Q: A tryptophan sits on a strand at the binding site. What protein does it belong to, and what is the binder?

A: The target is a DUF3887 domain-containing protein from the Bacteroidota/Chlorobiota group, and the binder is a nanobody. Every structure and outcome here is a model's prediction, plausible but not measured.

Q: Here is the target: MKKLNLILGLIIFSAFFANTKAQTTKEALTQVLEFSKAKKFAEAAPLIAYDGTDETKKFKAAFNAKDENDLNSVKRICKKIKALVDISDSYEIGAQTEIEKDGIKWFVTEVGFKSGNQSLKTVFSFVKINDKFLLGDVD

And the starting nanobody: QVQLVESGGGLVQSGDSLRLSCTASGRTSRIRASGWYRQAPGKRRELVADIKILGIENYADSVKGRFTISRDNTKDTVYLQMNSLKPEDTAVYYCNAGFGLASPDYWGKGTQVTVSS

Structure prediction before any mutation:
Amino acid sequence: MKKLNLILGLIIFSAFFANTKAQTTKEALTQVLEFSKAKKFAEAAPLIAYDGTDETKKFKAAFNAKDENDLNSVKRICKKIKALVDISDSYEIGAQTEIEKDGIKWFVTEVGFKSGNQSLKTVFSFVKINDKFLLGDVD
Amino acid sequence: QVQLVESGGGLVQSGDSLRLSCTASGRTSRIRASGWYRQAPGKRRELVADIKILGIENYADSVKGRFTISRDNTKDTVYLQMNSLKPEDTAVYYCNAGFGLASPDYWGKGTQVTVSS
């Protein structure tokens, strides 16, 4: 009993520290969906990988909510995502897979957006930057 | 300002091949996602093929095994290799491309493909 409780305590402690330093793709996806639904664009910006005209930042940093051009880009992205949520009754987040393409490691998750008997499958693709998963594509 | 320019269309005979090209100008970012659409007279514009940022290719059933889409981001160009052309492939072919997740989609003005028997 005491040994099992100690082991469980150590596992919980280790998992807690891991979670505070490295989010999962499921966590990142859930936050992006919720911030998009709520029109919280400034809060969404740090969860989305920069993919604008500055090639030095492309897939190397998040969008900066304090930059007006970046915030406008995030707004466009979030509105696309919000449209998927709004037309659906529910959604299911699928398993994560990994794909390497053009020197970038992608963390790919399929979401099934359901409305009645119909389902729309949408692929959310993340890049890992500084131990954070940032959204890089929505298909 | 971004422009998409299609080329490679023309009049060919059934069974011939053509290669369509779509080149972006006024752009410094790589093509994220792109596709080819076609519209025959009196018909709706339909998807022929697209290629996603991850390289996943999708094809209309009517062109599977005959057409191949590809992308060369070093040239800002998307290609459609059309083999074993049929008269039913006769249409105006349009390029569509996006350059970032936030970017609007852009359309070319189209290139005519005519396949005679």

How are they numbered?

A: Sequentially along each chain, with no antibody scheme. The tryptophan is the target's Trp106. All mutations are in the binder, and each trial is compared with the baseline, the best design so far.

Q: Where does Ile53 to Pro in CDR2, with Leu101 to Met in CDR3, stand against the starting baseline?

A: About level in predicted binding, so neither is kept. Pro53 gives up the target's Trp106 and touches its Asp139. Met101 lies against the target's Ile77 and Leu135 much as leucine does, trading Val138 for Gly136.

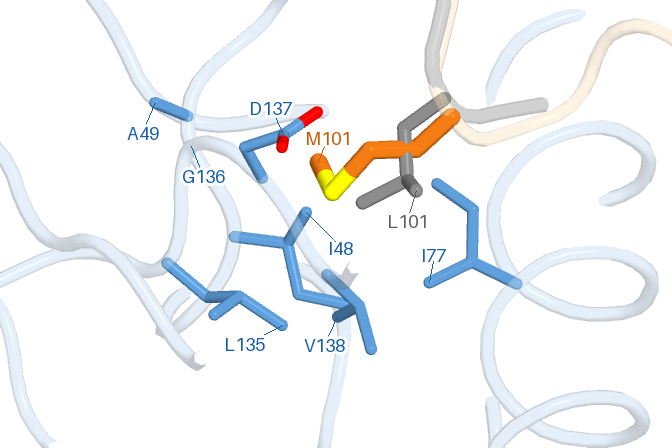
Leu101 to Met near the target's Ile77, Leu135 and Val138, with the old side chain gray, the new one orange and target residues blue. Only one of the repeated predictions is pictured each time, with dashes for its possible hydrogen bonds; some don't hold up in repeat predictions, and the text doesn't count them.

Q: Is Leu54 to Val, in CDR2, expected to enhance affinity, reduce it or be neutral?

A: To enhance it greatly, and this becomes the baseline. Valine keeps leucine's contacts with the target's Trp106 and Val108 and adds Ile99, which the binder's Ile56 now also reaches. The shorter side chain probably lets the loop settle onto this hydrophobic strand surface.

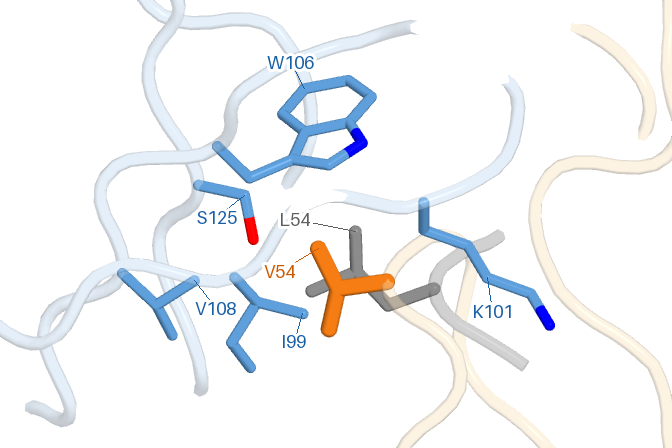
Leu54 to Val beside the target's Ile99, Trp106 and Val108.

Q: Does the next trial, Leu101 to Phe, leave affinity intact?

A: No, predicted affinity drops, so leucine stays. The ring reaches further, to the target's Ile48, Asp51 and Leu135, but the backbone hydrogen bond moves from the target's Lys80 to Asp51. The binder's Arg32 also loses its bond to the target's Val138 backbone. The extra bulk may displace the loop.

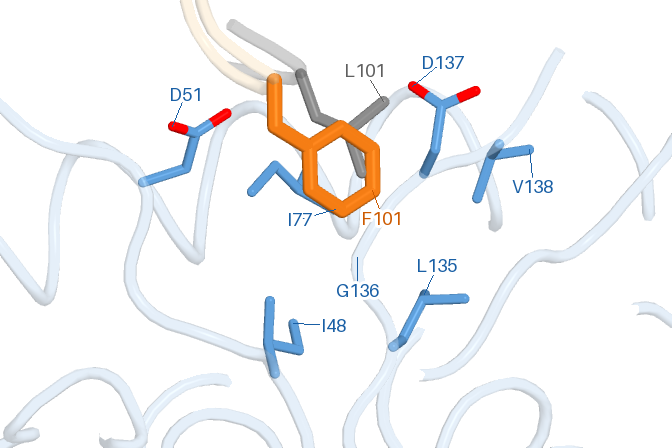
Leu101 to Phe among the target's Ile48, Asp51, Ile77 and Leu135.

Q: Do Arg30 to Lys and Ala33 to Leu, both in CDR1, make it bind better?

A: No, modelled binding is far worse, and both are discarded. In the baseline, Arg30 hydrogen-bonds to the target's Asp102 backbone and Ala33 grazes its Asp139. The variant cannot be placed reliably, so contacts cannot show which mutation is responsible.

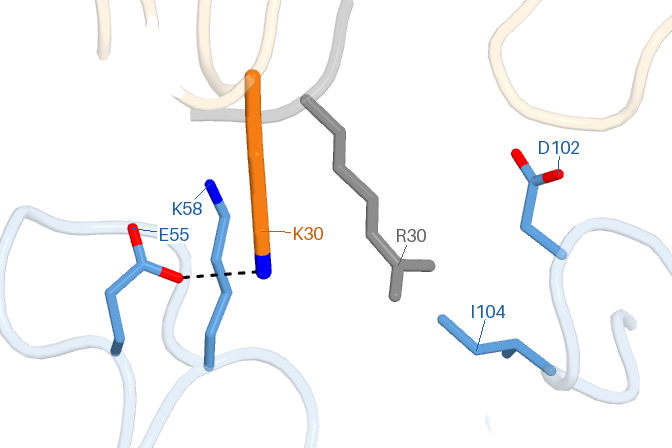
Arg30 to Lys near the target's Lys58 and Asp102.

Q: Does Leu101 to Tyr enhance binding?

A: No, it sharply reduces predicted binding, and leucine stays. Tyrosine hydrogen-bonds to the backbone of the target's Asp51, Gly136 and Asp137, but loses Val138 and the Lys80 bond. The binder's Ala102 also loses its bond to the target's Arg76. As with phenylalanine, a ring seems to pull CDR3 out of position against the helix.

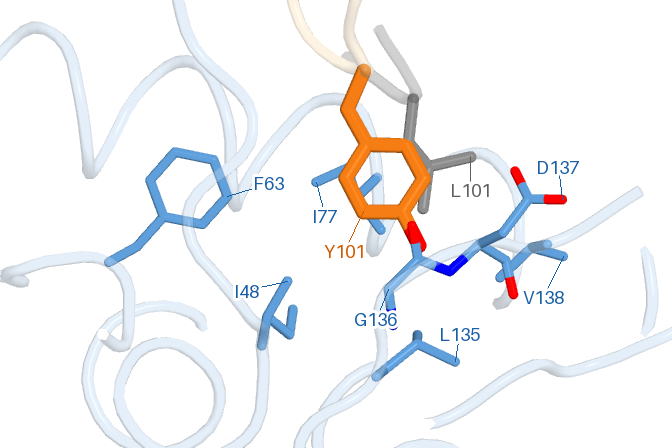
Leu101 to Tyr near the target's Ile77, Gly136 and Asp137.

Q: True or false: Lys52 to Leu, in CDR2, boosts affinity.

A: False; computed affinity stays about level, and lysine is retained. Leucine still touches the target's Val123 and Asp139, without the salt bridge to Asp139. That suggests packing matters more here than charge.

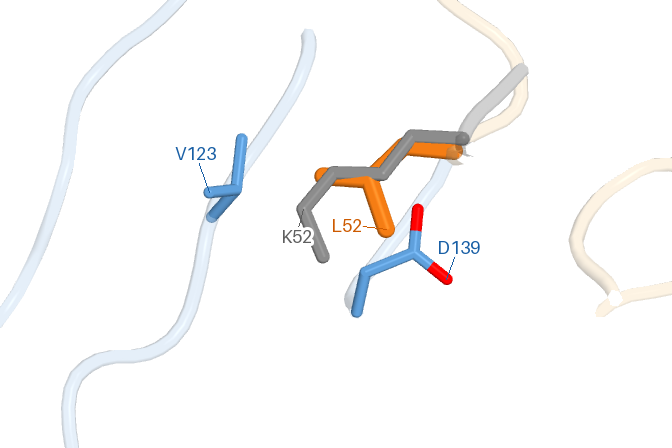
Lys52 to Leu beside the target's Val123 and Asp139.

Q: Where does a trial of Ala33 to Arg, Val54 to Gly and Ala102 to Trp stand?

A: Far behind the baseline in predicted binding, so none is kept. No dependable complex emerges. Glycine removes the side chain that meets the target's Ile99, Trp106 and Val108, tryptophan may crowd its Ser73 and Ile77, and arginine adds bulk by its Asp139. Any of these could be responsible.

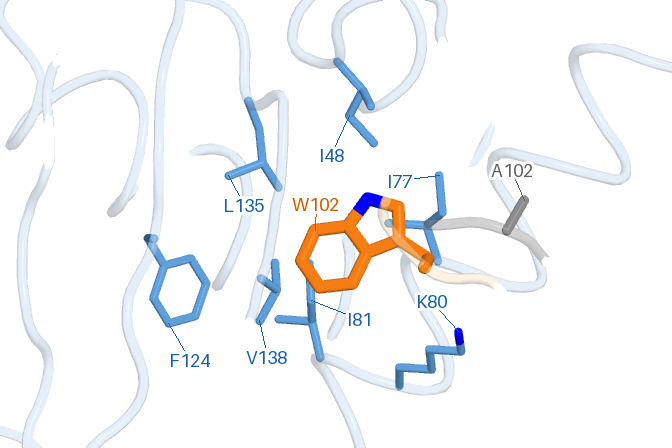
Ala102 to Trp, laid onto the earlier design's pose, near the target's Ile77, Lys80 and Leu135.

Q: How would you categorise Ile53 to Phe with Ser103 to Asn, in CDR3?

A: As affinity-enhancing in the model, and both enter the baseline. Phe53 keeps the target's Phe59, Trp106 and Asp137, adds its Lys101, and makes a backbone hydrogen bond to Asp139. Asn103 preserves serine's backbone bond to the target's Lys80. Meanwhile the binder's Arg32 switches its salt bridge from the target's Asp137 to Asp51. A ring among aromatic neighbours is a plausible gain, but neither mutation is tested alone.

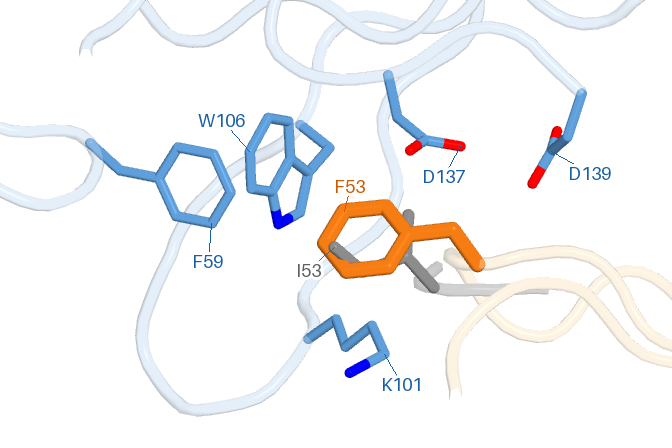
Ile53 to Phe among the target's Phe59, Lys101 and Trp106.

Q: Does Arg32 to Tyr, in CDR1, leave affinity intact?

A: Yes, predicted affinity is about the same, and the baseline stands. Arginine pairs with the target's Asp51 but sits near its positive Lys58. Tyrosine hydrogen-bonds to Asp51 and rests against Phe59. Relief from repulsion and the new packing may offset the lost salt bridge.

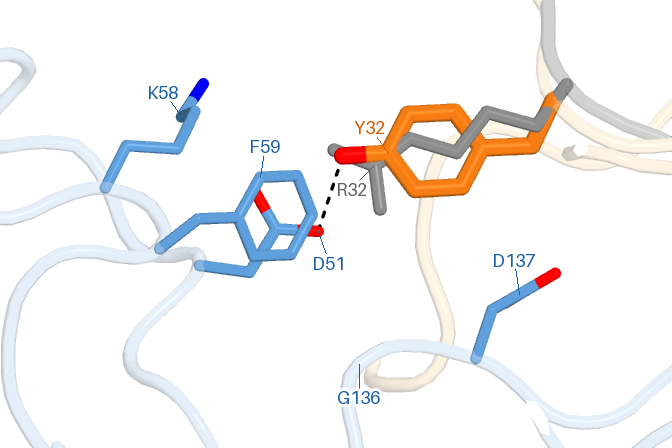
Arg32 to Tyr near the target's Asp51, Lys58 and Phe59.

Q: Does Arg32 to Tyr bind better when combined with Arg30 to Gly and Ala33 to Ser?

A: Yes, modelled binding goes up, and all three join the baseline. Tyr32 now hydrogen-bonds to the target's Lys58 as well as Asp51. Ser33 touches the target's Asp139 as alanine does, and position 30 has no lasting contact before or after. Since tyrosine alone is neutral, its neighbours may help by adjusting the loop's shape or charge.

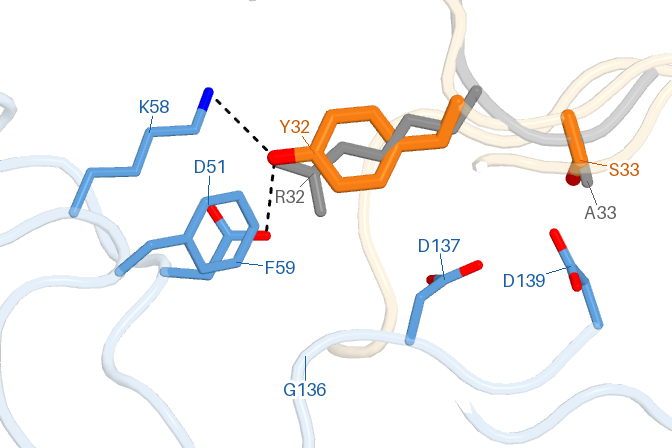
Arg32 to Tyr and Ala33 to Ser near the target's Asp51, Lys58, Phe59 and Asp139.

Q: Does Ser29 to Arg, in CDR1, with Lys52 to Leu enhance binding?

A: No, predicted binding is essentially unaltered, and neither is kept. Serine only brushes the target's Lys58, whereas arginine forms a salt bridge with its Asp51 but brings positive charge near Lys58. Leu52 loses lysine's hydrogen bond to the target's Asp139 backbone. Gains and losses may cancel.

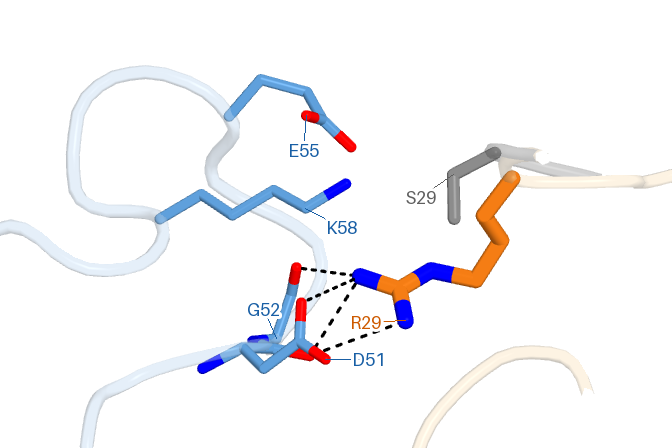
Ser29 to Arg near the target's Asp51, Gly52 and Lys58.

Q: True or false: Tyr32 to Gln with Ser33 to Met boosts affinity.

A: False; computed affinity goes down, and the baseline holds. Gln32 abandons the target's Asp51, Lys58 and Phe59 and only skims its Lys101. Met33 loses the target's Asp139. CDR1 seems to lose its footing.

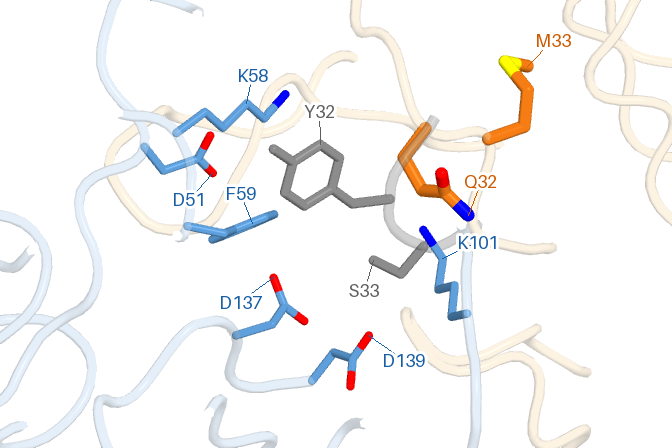
Tyr32 to Gln and Ser33 to Met near the target's Asp51, Phe59, Lys101 and Asp139.

Q: Where do Tyr32 to Leu, Lys52 to Gln and Phe53 to His leave the binder?

A: Far behind the baseline in predicted binding, so all are dropped. Leu32 cannot make tyrosine's hydrogen bonds and has only faint contact. Gln52 loses the bond to the target's Asp139 backbone. His53 gains a hydrogen bond to the target's Asp137 but loses its Lys101. The individual costs cannot be separated.

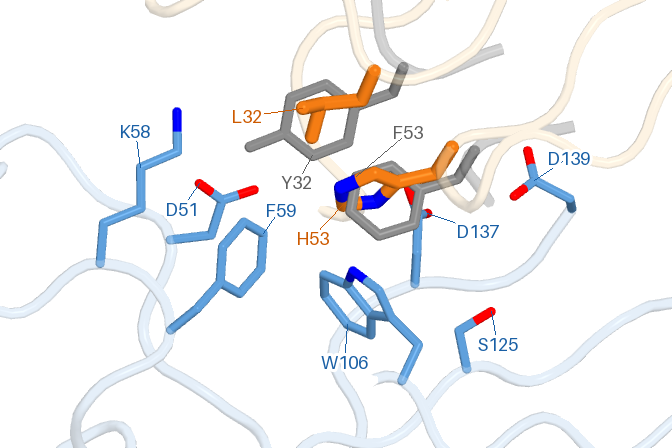
Phe53 to His and Tyr32 to Leu near the target's Asp51, Phe59, Trp106 and Asp137.

Q: How would you categorise a trial of Tyr32 to Phe, Ser33 to Arg and, in CDR2, Ile56 to Thr?

A: As strongly affinity-reducing in the model, and none is kept. Phe32 lacks the hydroxyl that bonds to the target's Asp51 and Lys58, and Thr56 loses its Ile99. Arg33 forms salt bridges with the target's Asp137 and Asp139, but the whole binder shifts, and its Phe53 leaves the target's Phe59. The new charge pairs apparently do not compensate.

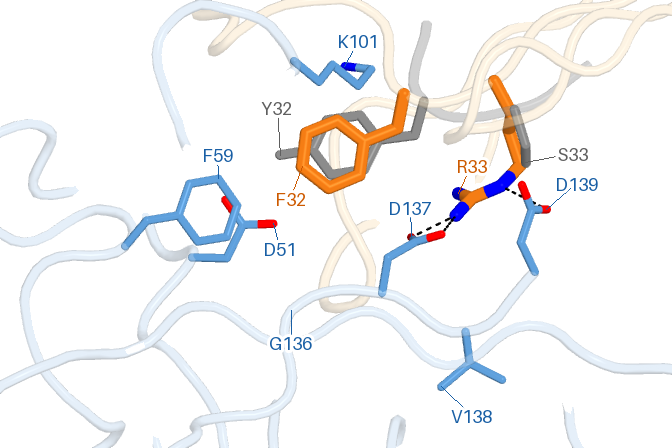
Tyr32 to Phe and Ser33 to Arg near the target's Phe59, Asp137 and Asp139.

Q: Do Tyr32 to Arg and Ala102 to Gly leave affinity intact?

A: No, predicted affinity drops, and the baseline stays. Arg32 regains the salt bridge with the target's Asp51, along with the like charge of Lys58 nearby. Gly102 keeps the backbone bond to the target's Arg76 but loses alanine's contacts with Ser73 and Ile77. Either could contribute.

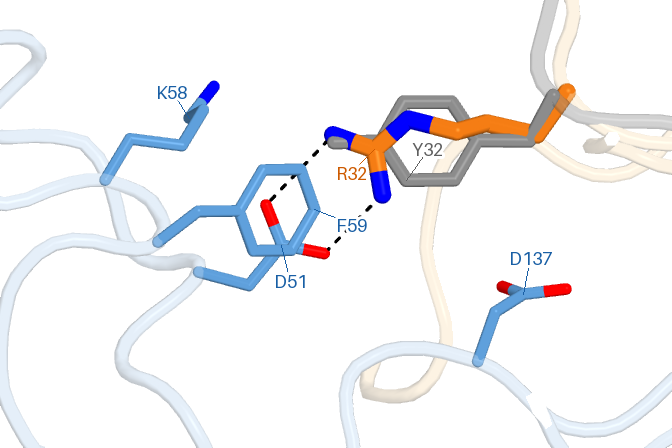
Tyr32 to Arg near the target's Asp51, Lys58 and Phe59.

Q: Which design is best overall?

A: The one carrying Arg30 to Gly, Arg32 to Tyr, Ala33 to Ser, Ile53 to Phe, Leu54 to Val and Ser103 to Asn. It is predicted to bind far better than the start, with a confidently modelled interface.

Its sequence: QVQLVESGGGLVQSGDSLRLSCTASGRTSGIYSSGWYRQAPGKRRELVADIKFVGIENYADSVKGRFTISRDNTKDTVYLQMNSLKPEDTAVYYCNAGFGLANPDYWGKGTQVTVSS

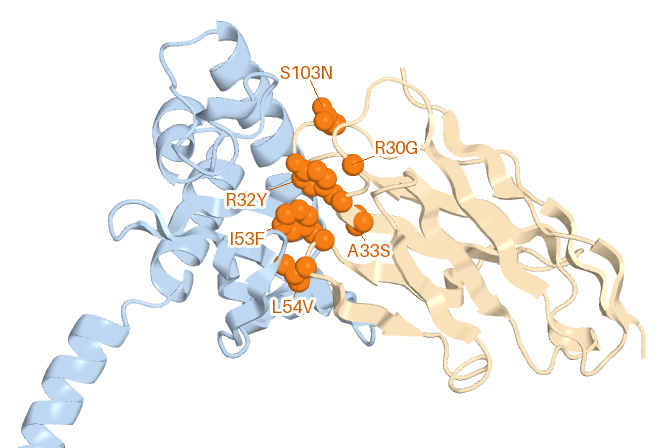
The final complex, with the target pale blue, the binder pale orange and side chains that differ from the start as orange spheres.

Q: What does this target want from a binder?

A: The predictions favor a hydrophobic CDR2: compact Val54 against the target's Ile99, Trp106 and Val108, the clearest single gain, with Ile56 on Ile99 and aromatic Phe53 by Phe59 and Trp106. Binder position 52 accepts lysine or leucine.

In CDR3 they favor aliphatic Leu101 against the target's Ile77 and Val138, small Ala102 beside it, and backbone hydrogen bonds to the target's Arg76 and Lys80. In CDR1 they favor Tyr32 bridging the target's Asp51 and Lys58, in company with Gly30 and Ser33.

They disfavor aromatic rings at binder position 101 and probably bulk at 33, though larger residues there appear only alongside other mutations. Extra salt bridges are no sure route to tighter predicted binding.